A nanobody against a Lactobacillales ribonuclease HI family protein

A glutamine on one helix of the target, a ribonuclease HI family protein from Lactobacillales, forms hydrogen bonds with neighboring residues in this nanobody's CDR1 loop. Beside it lies a nonpolar patch bordered by tyrosines and glutamates. All structures and outcomes here are computed, and none has been confirmed by measurement.

Target: MLNVNTDAAVKGNPGPAGIGILISGQTIHEQIARPLEGLWDNHQAEFEAILQAMQWLIDHNLTDQMVFLHSDSKTAVDLLHQGTTKNKDFQPYLQAIYELEEYFSYITIDWRSQRHNKGADHLARQALQRARKNK

Starting binder: DVQLVESGGGLVQAGGSLGLSCAASGTLSLIGAVGWYRQAPGKQREMVATSILKSIINYADSAKGRFTISRDNAKNTVYLQMNSLKPEDTAVYYCNYEPGPFGKGGDSYWGQGTQVTVSS

Predicted complex (target, then binder):
Amino acid sequence: MLNVNTDAAVKGNPGPAGIGILISGQTIHEQIARPLEGLWDNHQAEFEAILQAMQWLIDHNLTDQMVFLHSDSKTAVDLLHQGTTKNKDFQPYLQAIYELEEYFSYITIDWRSQRHNKGADHLARQALQRARKNK
Amino acid sequence: DVQLVESGGGLVQAGGSLGLSCAASGTLSLIGAVGWYRQAPGKQREMVATSILKSIINYADSAKGRFTISRDNAKNTVYLQMNSLKPEDTAVYYCNYEPGPFGKGGDSYWGQGTQVTVSS
């Protein structure tokens, strides 16, 4: 069983961005802080954090178990639960996340308040500071 | 740090078919972009087909309905199946890989190209 927490931090709109990913299990504890290249809309950065977390788990062969992924982006989670969006900027993210779900034996993507997502938020803010320094 | 090597080019008559392969030296990111581009003499390089995962695929108008891009992630290989070939498809075909998610950021990797010649 894995608990995964994701968050994004963006300065401006659009602006430089970083993502944070926290992966916790019985034998695993991974903290990932990744600056993103370019300028990002806040909602797209949240989708990107979810997408990169799923890719990381696939790359590390950690998909044959129960995975509980939480995001503090209500917009991203609501759209993923709906399965469709009229926003052309979000459609590719929904398609990609749904396809990546096929690699998992069991995964959920649910909302969690920022208060319960502080580890991922800290990592995202660290990554944002590195993205701003590299500009 | 990925090297791309195209193969499968050659001479084919109009109406014929040809399959191109692009072997990568390392793992291709699933959410990265892979693609085929082509360049005819005296023209700019143009997109033919791109893919992110198996569900996010784009074709140039000239390729729609005739060409199919696919990838085999276990073999780190990208394919382009070309059917109903026309003389105007004559070009050097290049494999491309952009490891950043949705092709955003990072370097762009290119193969050396493979010649496709379609005769009348």

Numbering runs sequentially along each chain, without an antibody scheme. The glutamine is target Gln55. Elsewhere, the binder's CDR2 meets target Ala96 and Glu99, while CDR3 reaches target Glu48 and Tyr93.

We begin with I31T+G106S. In CDR1, binder Ile31 rests against target Leu51, Gln55 and Leu100 and makes a backbone hydrogen bond to Gln55; in CDR3, binder Gly106 makes one to target Glu37. All told, the variant is predicted to bind more weakly than the start. No reliable pose emerges. Threonine may weaken nonpolar packing, or serine may restrict the loop, but their effects cannot be separated.

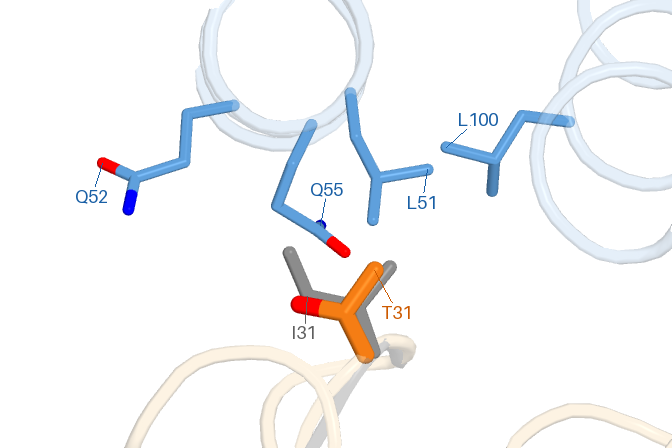
I31T overlaid on the earlier pose, with the old side chain gray, the new one orange, and target Leu51, Gln52, Gln55 and Leu100 blue. The close-ups each come from a single predicted structure, whose polar contacts are dashed; the text follows the consensus of the predictions, so the two can differ.

L30Q changes a CDR1 leucine that touches target Ile58 and Tyr103 and has a backbone hydrogen bond to Gln55. I'd call it a loser for predicted binding, by a wide margin. Its placement is uncertain, but a polar amide probably substitutes poorly for leucine against these neighbors.

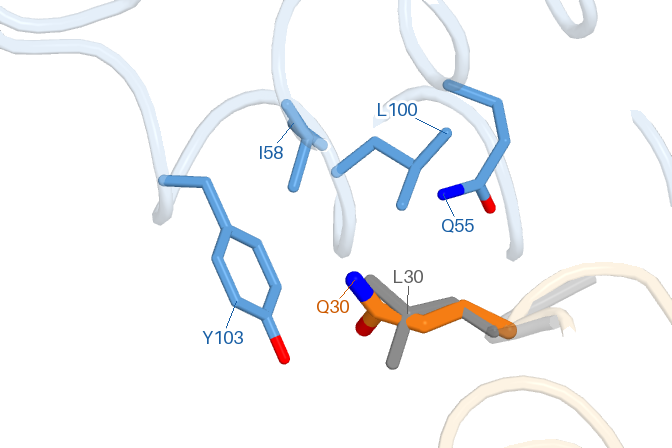
L30Q overlaid on the earlier pose, beside target Gln55, Ile58 and Tyr103.

K54P alters CDR2, where binder Lys54 lies against target Glu99 and makes a backbone hydrogen bond to it. For this variant, the modelled interface binds far worse than the start, with no dependable pose. Proline lacks a backbone NH and restricts the chain, either of which could disrupt that bond.

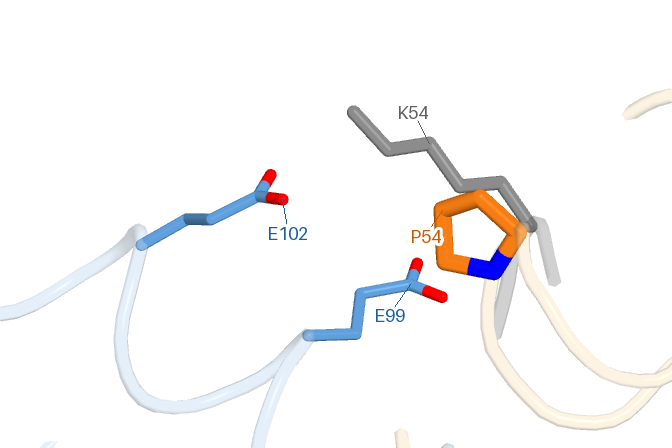
K54P overlaid on the earlier pose, beside target Glu99 and Glu102.

I31F puts an aromatic ring where the binder's isoleucine meets target Leu51, Gln55 and Leu100. The change sharply decreases predicted affinity. New contacts cannot be assigned, but since phenylalanine is also nonpolar, size or shape is the likely problem.

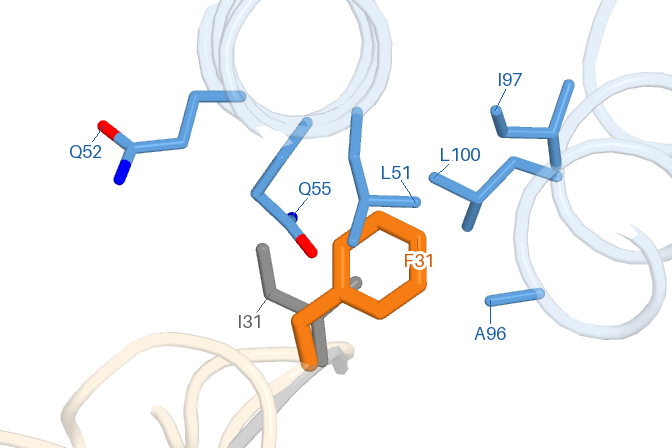
I31F overlaid on the earlier pose, among target Leu51, Gln55, Ala96 and Leu100.

L30R gives the binder a long, charged side chain where leucine touches target Ile58 and Tyr103. The computed binding outlook is strongly negative, and the pose is unresolved. A charge is probably costly to bury against this largely nonpolar surface.

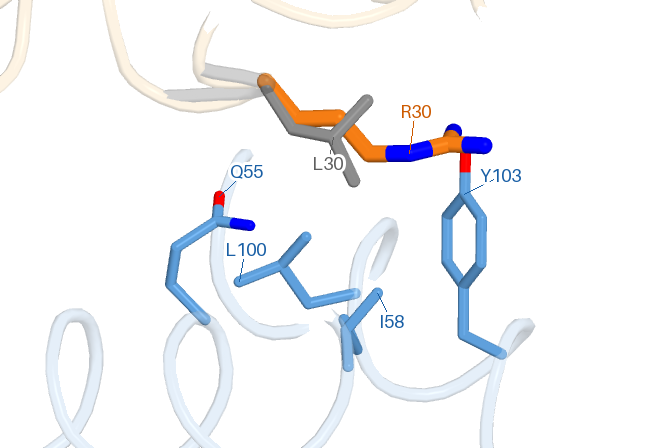
L30R overlaid on the earlier pose, near target Ile58, Leu100 and Tyr103.

L30Y offers those same target neighbors an aromatic ring in place of leucine. All told, this variant is expected to bind much more weakly than the start. Without a trustworthy pose, we can only infer that tyrosine is too bulky or too polar at its tip.

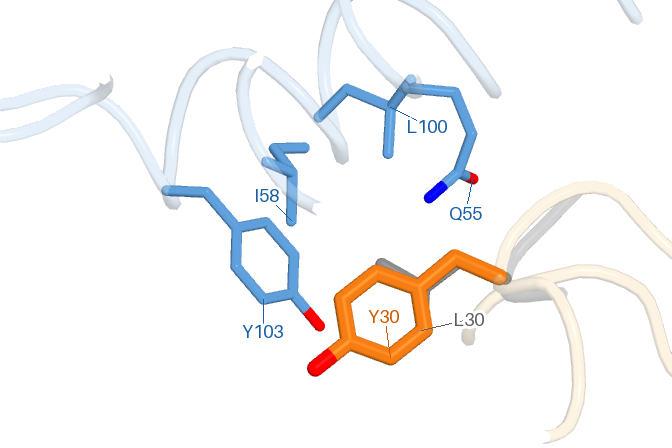
L30Y overlaid on the earlier pose, near target Gln55, Ile58 and Tyr103.

I31P replaces the binder isoleucine that both touches target Gln55 and shares a backbone hydrogen bond with it. I'd call it a heavy loser for predicted binding. No clear arrangement emerges; proline may bend CDR1 and break that bond.

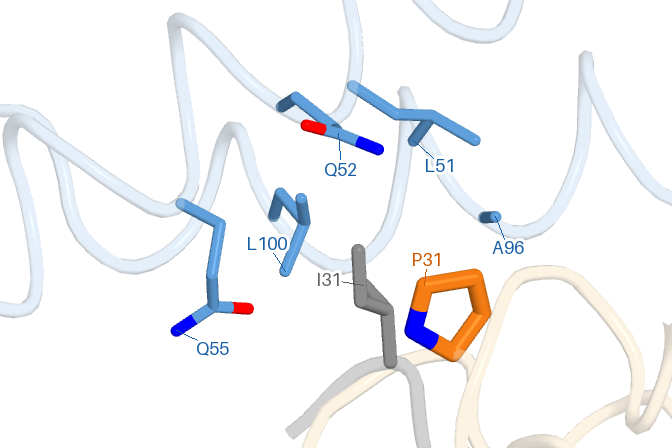
I31P with target Leu51, Gln55 and Leu100.

L30A trims the binder leucine beside target Ile58 and Tyr103 to a methyl group. The interface is predicted to bind far worse, and its geometry is uncertain. Alanine is nonpolar but probably too short to reach those partners. The start remains the best design so far.

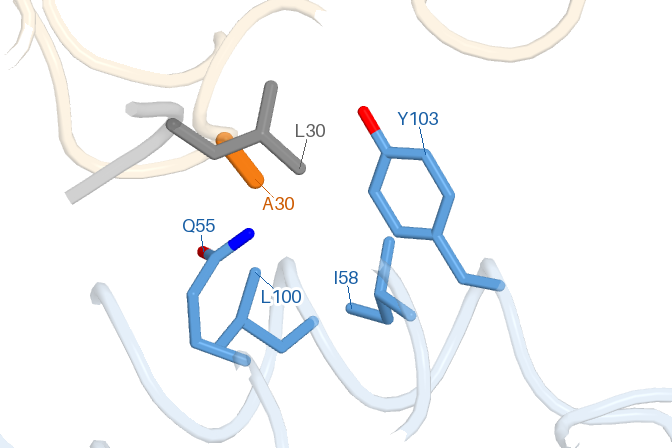
L30A with target Gln55, Ile58 and Tyr103.

P101S changes a CDR3 proline that sits against target Glu48 and Gln52. The change increases the binder's predicted affinity and is carried forward. Binder Ser101 trades that packing for a hydrogen bond to target Glu48. A hydroxyl suits a carboxylate, which may explain the gain, though a freer backbone could also help.

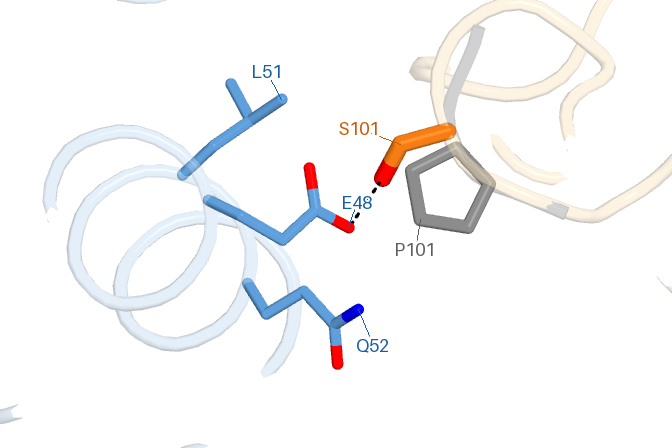
P101S with target Glu48, Leu51 and Gln52.

E98S+F102W also alters CDR3. Binder Glu98 has no lasting target contact, while binder Phe102 nestles among target Leu51, Pro92, Tyr93 and Ala96. The computed binding outlook is positive against the best design so far, and both changes join P101S.

Binder Trp102 keeps those packing partners and adds hydrogen bonds to target Glu48 and Tyr93. Meanwhile, binder Lys54 loses a salt bridge to target Glu102, and binder Lys104 leaves target Trp40. Tryptophan's broad ring and NH plausibly suit a nonpolar patch with a polar edge. Binder Ser98 makes no steady contact, but this variant cannot tell us which change deserves credit.

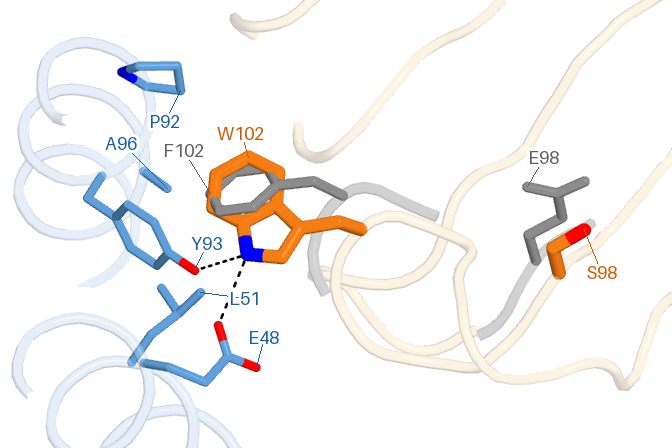
E98S+F102W with target Glu48, Leu51, Pro92, Tyr93 and Ala96.

I31N replaces binder Ile31, which now touches target Leu51 and Gln55 and retains its backbone hydrogen bond. All told, the variant is predicted to bind far more weakly than the best design so far. It cannot be placed reliably. Asparagine is similar in size, so lost nonpolar packing is a likely cause.

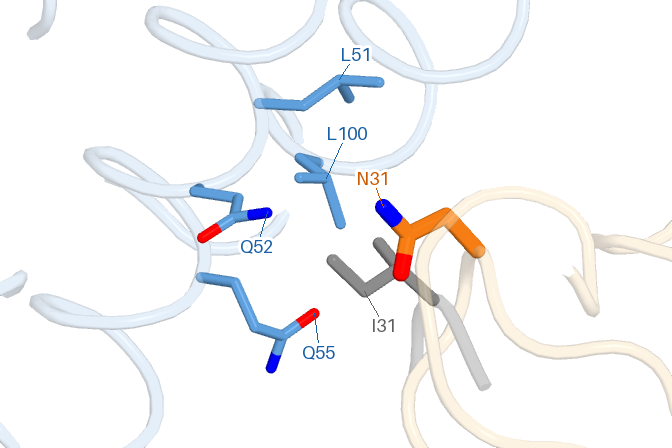
I31N with target Leu51, Gln52, Gln55 and Leu100.

I52V shortens a CDR2 residue that has no persistent contact with the target. I'd call it a winner for predicted binding, and it is kept. Binder Val52 has no persistent contact either, so the contacts do not explain the gain.

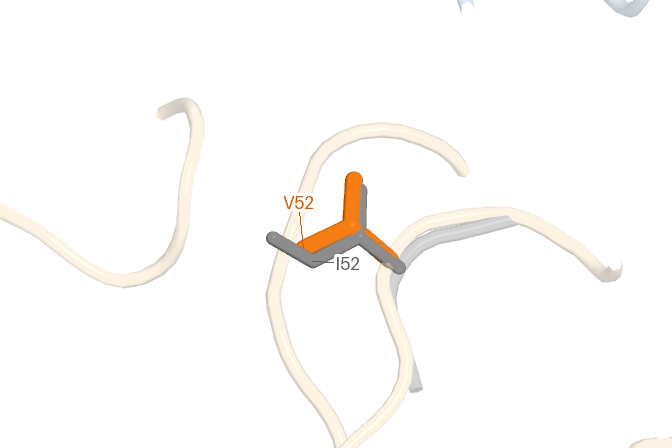
I52V, with no target residue close enough to draw.

W102L removes the binder tryptophan that hydrogen bonds to target Glu48 and Tyr93 and covers Leu51, Pro92, Tyr93 and Ala96. The modelled interface binds worse than that of the best design so far. Leucine loses both bonds and the Ala96 contact while keeping the other packing. Binder Ile31 gains contact with target Leu100, and binder Ile56 with target Pro92, apparently without compensating. Tryptophan's reach and hydrogen bonding probably matter here.

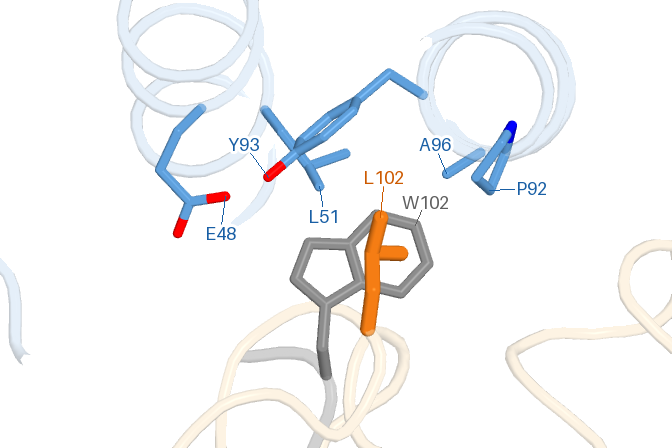
W102L with target Glu48, Leu51, Pro92, Tyr93 and Ala96.

L30H changes binder Leu30, now touching target Ile58, Leu100 and Tyr103. The change decreases predicted affinity. Histidine keeps the backbone bond to target Gln55, adds hydrogen bonds to Gln55 and Tyr103, and lies against Gln55, Leu100 and Tyr103, but loses Ile58. The new bonds may not repay that loss and the cost of stripping water from a polar ring.

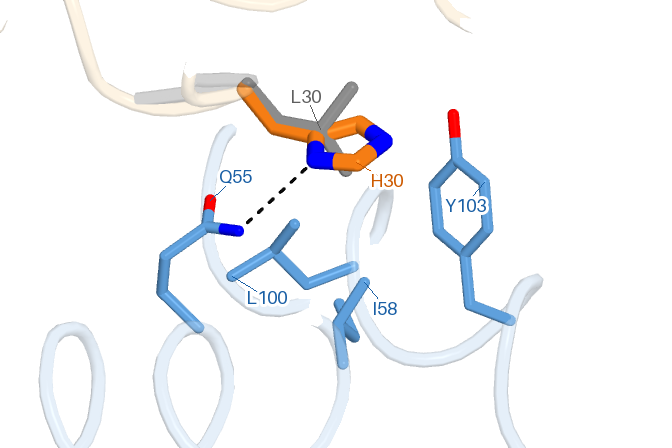
L30H with target Gln55, Ile58, Leu100 and Tyr103.

S29N+I31P combines changes in CDR1. Binder Ser29 only grazes target Gln55, whereas binder Ile31 meets target Leu51, Gln52 and Gln55 and holds its backbone bond. The computed binding outlook is strongly negative, with no settled pose. I31P alone was very damaging earlier, so it could account for this result; the effect of S29N is unknown.

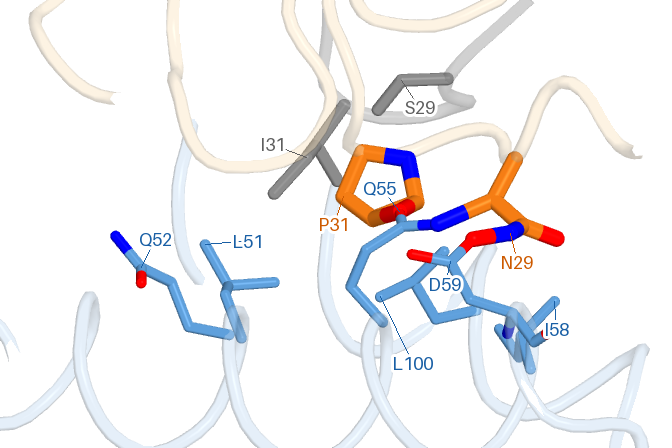
S29N+I31P with target Leu51, Gln55, Asp59 and Leu100.

S29D puts a carboxylate where the binder's serine brushes target Gln55. All told, the variant is expected to bind more weakly than the best design so far. Binder Asp29 sits near target Asp59, and repulsion between them probably outweighs a new contact between binder Ser101 and target Gln52.

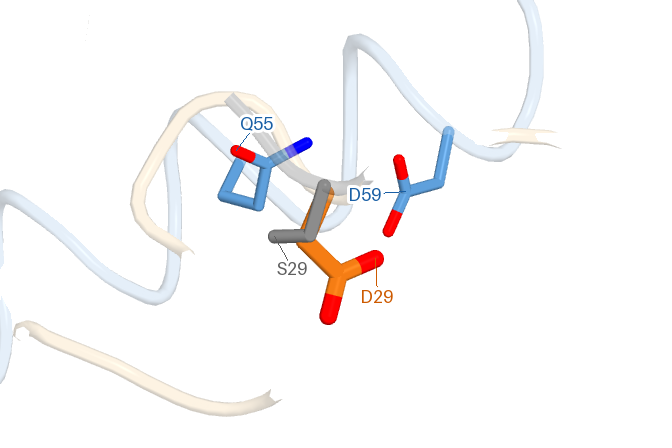
S29D with target Gln55 and Asp59.

The best design overall carries I52V+E98S+P101S+F102W. It is predicted to bind far better than the start, and its interface is modelled with confidence.

Final binder: DVQLVESGGGLVQAGGSLGLSCAASGTLSLIGAVGWYRQAPGKQREMVATSVLKSIINYADSAKGRFTISRDNAKNTVYLQMNSLKPEDTAVYYCNYSPGSWGKGGDSYWGQGTQVTVSS

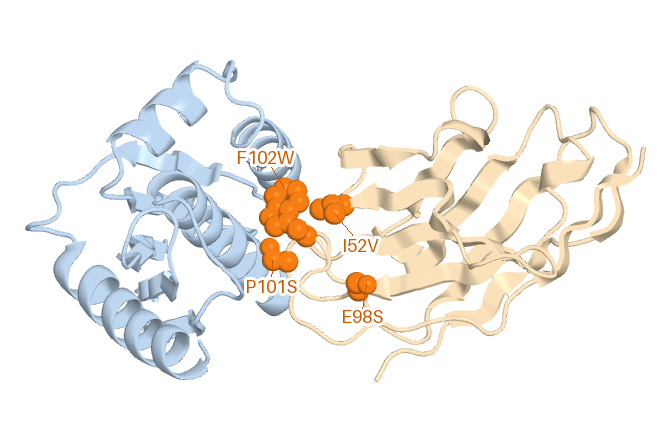
The final complex, with the target pale blue, the binder pale orange, and side chains that differ from the start as orange spheres.

For this target, the predictions favor medium-sized, branched, nonpolar side chains in CDR1: binder Leu30 against target Ile58, Leu100 and Tyr103, and binder Ile31 against target Leu51, Gln52 and Gln55, both with backbone hydrogen bonds to Gln55. In CDR3, they favor a small hydroxyl at binder position 101 facing target Glu48, and tryptophan at 102 to combine broad packing with hydrogen bonds to target Glu48 and Tyr93. Valine is favored at binder position 52 for unclear reasons, while serine at 98 is untested alone.

The modelled interface also includes nonpolar packing by binder Leu53 and Ile56 around target Ala96, hydrogen bonds from binder Lys54 and Ser55 to target Glu99, and one from framework Asn73 to target Tyr103. Of these binder residues, only Lys54 has been varied. The predictions argue against polar, aromatic or undersized replacements at binder positions 30 and 31, proline at 31 or 54, and a negative charge at 29 beside target Asp59.